Biochemist: The target is the 5'-3' exonuclease domain of the 5'-3' exonuclease from Buchnera aphidicola subsp. Schizaphis graminum.

Its sequence is: IYPKEFIDLLALMGDSSDNIPGVPKIGIKTALFLLKKFSNIKNIYNNIEKIQSLPFRNAKNAAIQLKNYKKTAFLSYQLAKIKLDVPINITSEEITLKK

The starting minibinder is: GLRTLELFVIAYREDGRVAFGVLLVTPDDRPVGRARADEPEALRLVERIVRAAERSGSADPDATLAEVERLARAIRSGEEDLLWISVPLEVRER

Predicted starting complex, target first:
């Protein structure tokens, strides 16, 4: 059993800089909302028919995207898992953006 | 000039311990930096980020670090399985 929410978060929202596709139009706030309610991506999909009725902006569109991109979401999960097993460090110099 | 970013600090449980995801995102939710860390590493990383933004007047490092410690306590106690904060930042563009 894998660590719960950070891998699932990246699987939903994606990270194009690391070639993790995610689910189109699912951003960080929607992904966190879904993970808070359902705990992991597997449970989100087990409850897919309930998502369109949830009280957040664009819940219908989120449900449509999740349904259409299920295979992509689980591929993204595997890609995120691999990428997070290699440590990534952020320094203060990295947030002082260059070029 | 200044660029707007949002810092997400996400606390969760991993193998019985508190773990953190630290993400910097653009206003359109595109990640520009990310890290997975334990609690001491997350505090150091978050401090470096928010102190860099403090020079632009956009961040309160002491308040932000107190919030990160609160997230850790809530996850450690078992009251919550997933919590996060977000902090809007303005950083120097270059």
């Amino acid at each position: 059993i894998y660590p719960k929410e950070f891998i699932d978060l990246l699987a939903l929202m994606g990270d194009s800089s690391d070639n993790i596709p995610g689910v189109p139009k699912i951003g960080i706030k929607t992904a966190l909302f879904l993970l808070k309610k359902f705990s992991n991506i597997k449970n989100i999909y087990n409850n897919i028919e309930k998502i369109q009725s949830l009280p957040f902006r664009n819940a219908k569109n989120a449900a449509i995207q999740l349904k259409n991109y299920k295979k992509t979401a689980f591929l993204s999960y595997q890609l995120a898992k691999i990428k997070l097993d290699v440590p990534i460090n952020i320094t203060s110099e990295e947030i002082t953006l260059k070029k | 000039g200044l660029r707007t970013l949002e810092l997400f600090v996400i606390a969760y449980r991993e193998d019985g311990r508190v773990a953190f995801g630290v993400l910097l995102v653009t206003p359109d939710d595109r990640p520009v930096g990310r890290a997975r860390a334990d609690e001491p590493e997350a505090l150091r990383l978050v401090e470096r980020i928010v102190r860099a933004a403090e020079r632009s007047g956009s961040a309160d490092p002491d308040a932000t670090l107190a919030e990160v410690e609160r997230l850790a306590r809530a996850i450690r106690s078992g009251e919550e399985d997933l919590l996060w904060i977000s902090v809007p930042l303005e950083v120097r563009e270059r």

Structural biologist: Every structure and every effect of a swap discussed here is a computed prediction, not a measurement.

Biochemist: Evaluate E6D + E14F + R34F + R94W in the starting binder: better, worse, or equivalent?

Structural biologist: A worse binder, by prediction. Three charged side chains, on the first strand, third strand and tail, become aromatic, and an acidic one shortens. Neither version can be placed reliably on the target, so contacts cannot explain the drop.

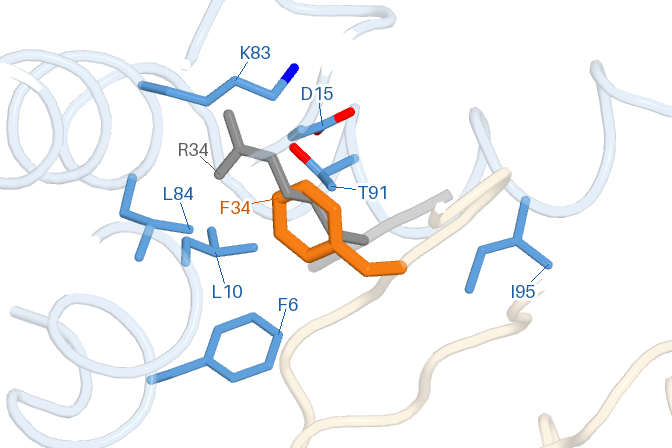
The binder's R34F swap, with the old side chain in gray, the new in orange, and target residues including F6, L10 and D15 in blue. Each close-up shows one of several predicted models, with close polar atoms joined by dashes; only those that persist from model to model count as bonds in the text.

Biochemist: Back on the starting binder, rate V22L + R34E + L45D + W84F: helps, hurts, or neutral?

Structural biologist: It probably hurts predicted binding. The charge at binder position 34 reverses, and a helix leucine becomes aspartate, which generally suits helices poorly. The other swaps resize strand residues. With no dependable docking, the cause stays open.

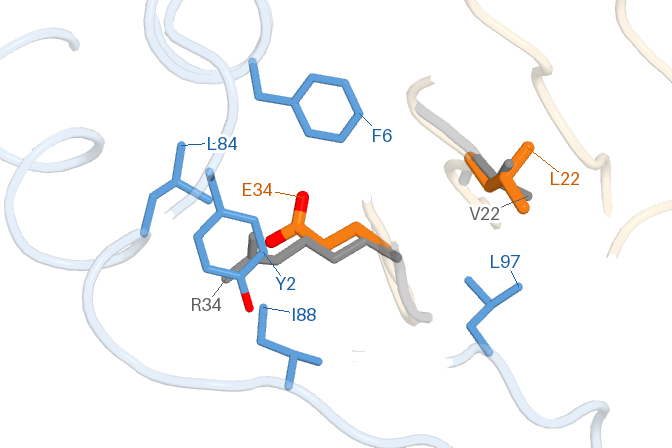
R34E and V22L, with the old binder overlaid on the new pose and target residues including Y2, F6 and I88.

Biochemist: Does R3I + D29S improve complementarity with the target?

Structural biologist: No, predicted binding is about unchanged, so the starting binder stays. Contacts do emerge: binder I3, on the first strand, lies against target L97, and binder S29, in a loop, meets target G27. They bring no clear advantage.

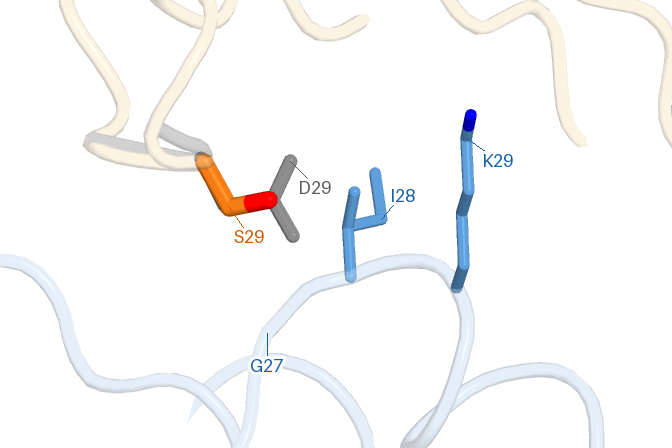
The binder's D29S swap with target G27, I28 and K29.

Biochemist: Evaluate F8W + P31E + R34L: better binder, worse binder, or equivalent?

Structural biologist: Roughly equivalent in the prediction, and not kept. A larger ring on the first strand, an acidic loop residue and a leucine on the third strand still leave the binder's placement uncertain.

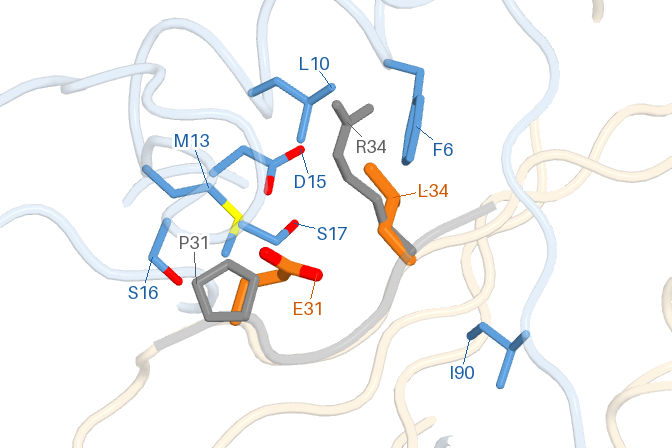
The binder's R34L and P31E swaps with target residues including F6, L10, M13 and D15.

Biochemist: Rate F8H + L23V + G33W + L82R: helps, hurts, or neutral?

Structural biologist: It is predicted to hurt. Along the binder's strands, two hydrophobic residues turn polar or charged, another shrinks, and a glycine gives way to a bulky ring. There is no trustworthy interface to show which matters.

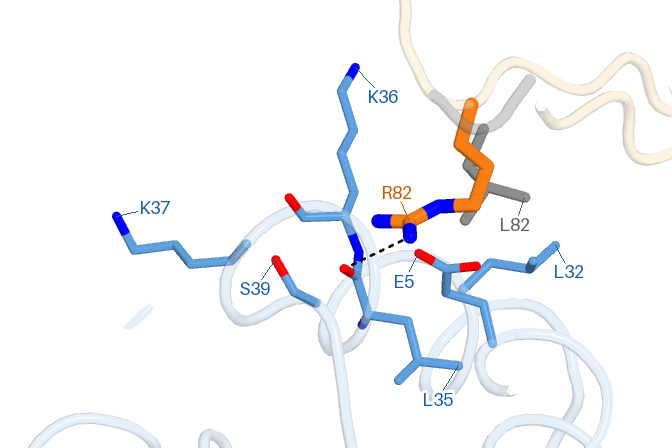
The binder's L82R swap with target residues including L32, L35 and K36.

Biochemist: Does Y12W + R34K + R36Y improve the starting binder's fit?

Structural biologist: Yes, predicted binding improves greatly, making this the best design so far. The previously unsettled binder now has a defined position. Its W12, on the first strand, rests against target P3, E5 and F6, while its Y36, on the third, covers target I1, P3 and F6. Binder K34 runs past target F6, L10 and I88 and forms salt bridges with target D15 and D18.

The rings plausibly suit the nonpolar proline and phenylalanine surfaces, while lysine offers a greasy stem and a positive tip for the aspartates. Arginine is positive too, so charge alone is no explanation, and no single swap can take the credit.

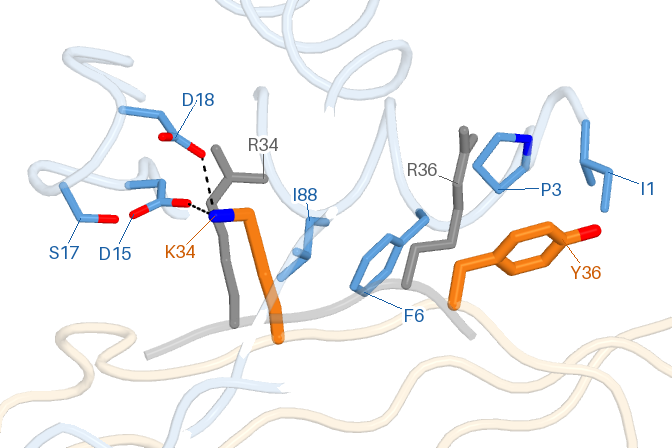
The binder's R34K and R36Y swaps with target residues including P3, F6, D15 and D18.

Biochemist: With those three carried forward, is Y36H + W84H better, worse, or equivalent?

Structural biologist: A far worse binder, as modelled. Beforehand, binder Y36 covers target I1, P3 and F6, and binder W84, on the fourth strand, leans on target L32 and K36. With the histidines, reliable docking disappears. Smaller, more polar rings may cover these patches too poorly, though either swap could be responsible.

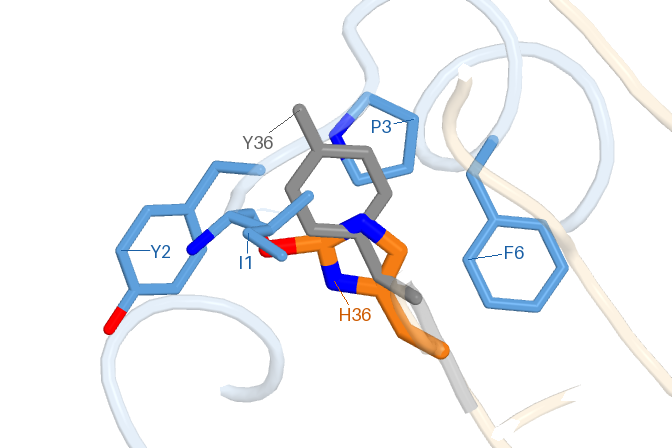
The binder's Y36H swap with target I1, Y2, P3 and F6.

Biochemist: Rate F8W + A35S + L82F: helps, hurts, or neutral?

Structural biologist: It hurts predicted binding badly. Binder W8 meets target I28, K29 and L32, just as the phenylalanine does. Binder F82 keeps leucine's contacts with target L35 and K36 and adds E5 and L32. Binder position 35 goes from grazing target F6 and I88 to resting on I90.

Elsewhere, some contacts appear, but binder W12, K34 and Y36 lose target E5, F6 and I1, respectively. Perhaps the bulkier rings disturb the fit there, although the contacts don't fully explain so large a drop.

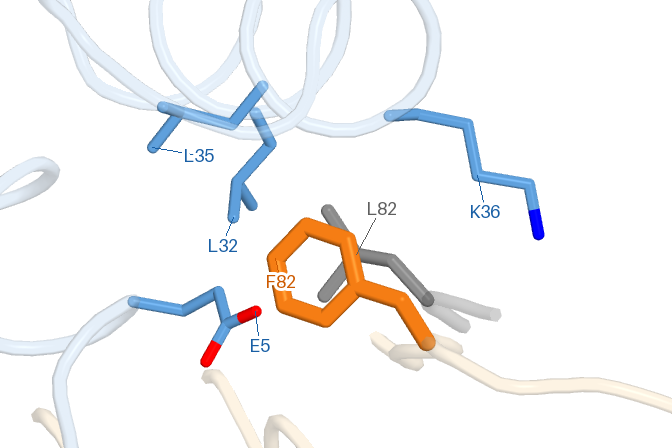
The binder's L82F swap with target E5, L32, L35 and K36.

Biochemist: Does W12Y + E14A + A35F improve complementarity?

Structural biologist: No, predicted binding worsens. Binder Y12 retains target P3 and E5 but loses F6. Alanine at binder position 14 gives up glutamate's contact with target P3 and its hydrogen bond to the backbone of target K4. Binder F35 reaches target N89 and I90, and the whole binder shifts. New contacts, including a salt bridge from binder E6 to target K29, apparently fail to compensate.

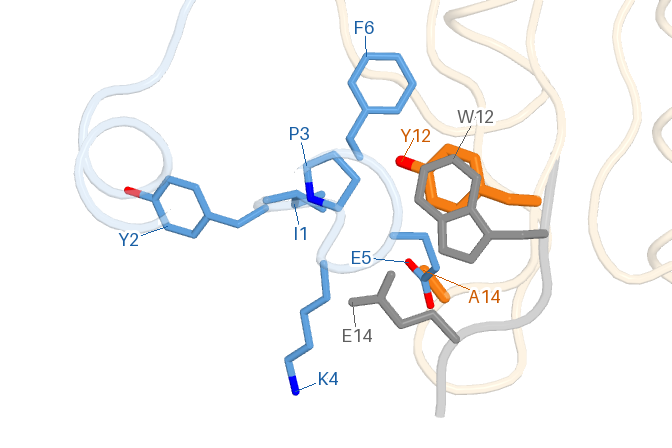
The binder's W12Y and E14A swaps with target residues including P3, K4, E5 and F6.

Biochemist: Evaluate S86D + R94Q: better binder, worse binder, or equivalent?

Structural biologist: About equivalent by prediction, so the best design so far stands. On the fourth strand, binder D86 just brushes target K29, where serine has no consistent partner. The binder's tail residue trades a salt bridge with target E93 for contact with target K98, suggesting that this bridge is dispensable.

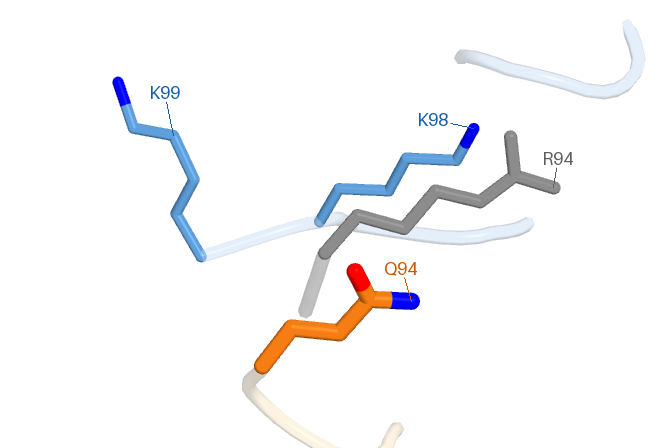
R94Q with target K98 and K99, the old binder overlaid on the new pose.

Biochemist: Rate P31I + G33A + S86D + R94Q: helps, hurts, or neutral?

Structural biologist: It helps predicted binding, and all four swaps carry forward. Binder I31 sits in a loop against target M13 and D15, as proline does. On the third strand, binder A33 settles against target I90, which glycine only skims. Binder D86 and Q94 make glancing contacts with target K29 and T96, respectively.

Since S86D + R94Q alone changes little, the gain likely depends on P31I, G33A or both. Isoleucine may fit the methionine better, and alanine adds a methyl group beside a hydrophobic side chain.

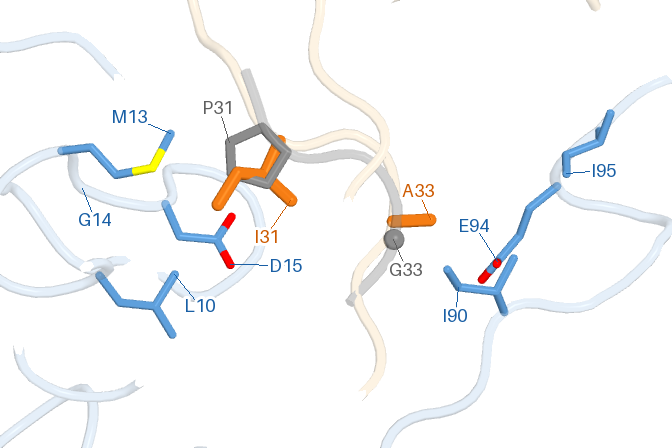
The binder's P31I and G33A swaps with target residues including M13, D15 and I90.

Biochemist: Does adding F8Y + A52E improve the fit at the interface?

Structural biologist: Yes, predicted binding improves slightly, and this becomes the best design so far. Binder Y8 keeps phenylalanine's contacts with target I28, K29 and L32 while adding a hydroxyl. In the binder's helix, E52 has less contact with target L97 than alanine does. Binder Y36 firms up against target F6, while binder R30 loses a hydrogen bond to target S16. None of this clearly explains the small gain.

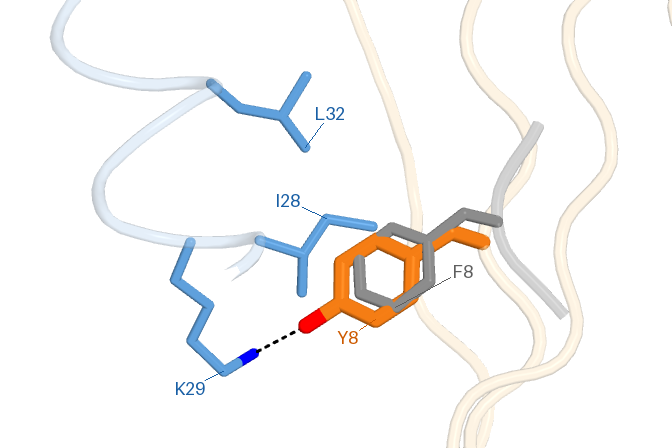
The binder's F8Y swap with target I28, K29 and L32.

Biochemist: Evaluate W12Y + I31P + K34L + E80P on that design: better, worse, or equivalent?

Structural biologist: Far worse in the prediction, with no reliable placement left. All four swaps alter contact residues: binder W12 against target P3, E5 and F6, binder I31 against target M13 and D15, and two charged anchors. Leucine cannot reproduce binder K34's salt bridges to target D15 and D18, nor proline the bridge from binder E80 to target K36. Losing those pairs is a plausible cause, though it is not isolated.

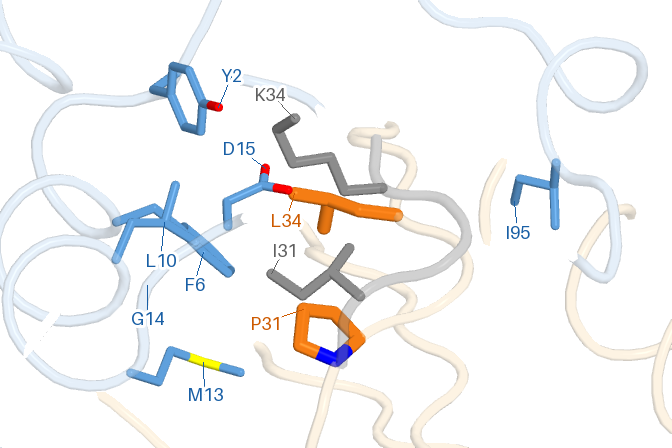
The binder's K34L and I31P swaps with target residues including F6, L10, M13 and D15.

Biochemist: Rate Y8A + R30S + W84Y: helps, hurts, or neutral?

Structural biologist: It is predicted to hurt severely, and the docking again becomes uncertain. Binder Y8 and W84 both lie against target L32, with the former also covering target I28 and K29 and the latter target K36. Removing one ring and shrinking the other probably strips away much of that packing. Binder R30 only grazes target S16, making it a less likely culprit.

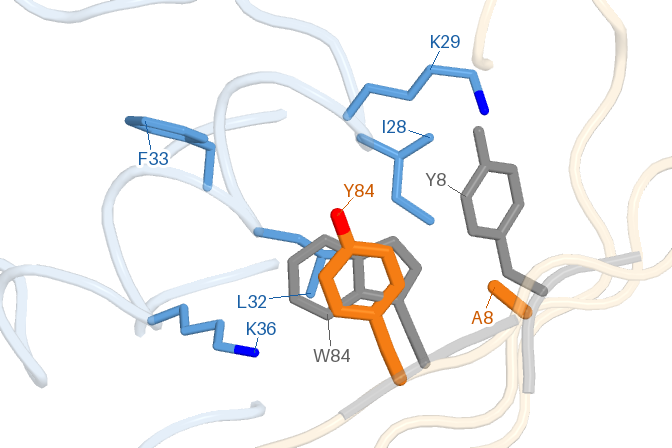
The binder's Y8A and W84Y swaps with target residues including I28, K29, L32 and K36.

Biochemist: Does W12Y + I31P + D86S improve complementarity?

Structural biologist: No, predicted binding worsens sharply. Binder Y12 and P31 keep their predecessors' partners, and binder S86 loses only a faint touch on target K29. Yet the binder shifts: despite some new contacts, its L23, I49 and L82 lose packing against target F6, I95 and K36, respectively.

Binder P31 and S86 are both present in the much improved Y12W + R34K + R36Y design, so suspicion falls mainly on W12Y. The larger ring may hold the binder in register, though no design changes it alone.

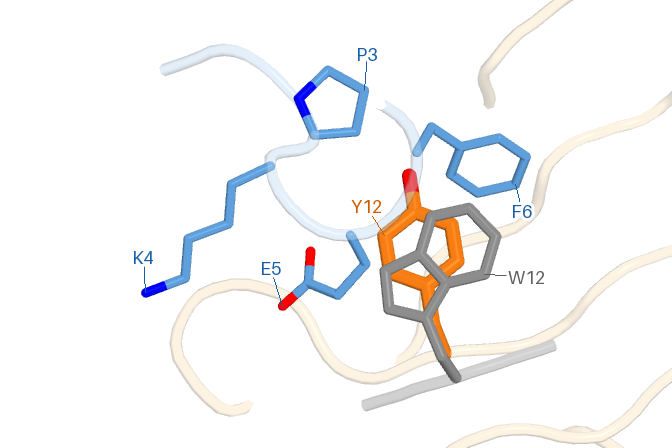
The binder's W12Y swap with target P3, K4, E5 and F6.

Biochemist: Which design comes out best overall?

Structural biologist: The one carrying F8Y + Y12W + P31I + G33A + R34K + R36Y + A52E + S86D + R94Q. It is predicted to bind far better than the starting binder, with a confidently modelled interface.

Its sequence is: GLRTLELYVIAWREDGRVAFGVLLVTPDDRIVAKAYADEPEALRLVERIVREAERSGSADPDATLAEVERLARAIRSGEEDLLWIDVPLEVREQ

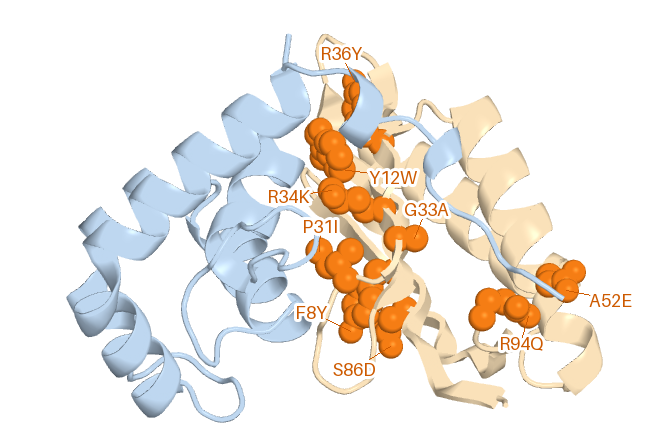
The whole final complex, with the target in pale blue, the binder in pale orange, and side chains that differ from the start as orange spheres.

Biochemist: What does this target want from a binder?

Structural biologist: The predictions favor aromatic cover on two patches, with matching charges alongside. Around target P3 and F6, they favor tryptophan at binder position 12 and tyrosine at 36, supported by binder L23. Lysine at binder position 34 crosses target F6 and L10 to reach D15 and D18. Nearby, binder I31 and A33 are favored as a pair.

Along the target helix from I28 to K36, they favor tyrosine or phenylalanine at binder position 8, leucine at 82 and tryptophan at 84, with binder E80 pairing with target K36. Binder I10, I49 and V91 add hydrophobic contacts with target L32, I95 and L97, respectively.

Because the swaps come in groups, the warnings are tentative. The predictions disfavor smaller rings at binder positions 12, 36 and 84, losing the ring at 8, enlarging 8 and 82 together, and removing the charges at 34 and 80.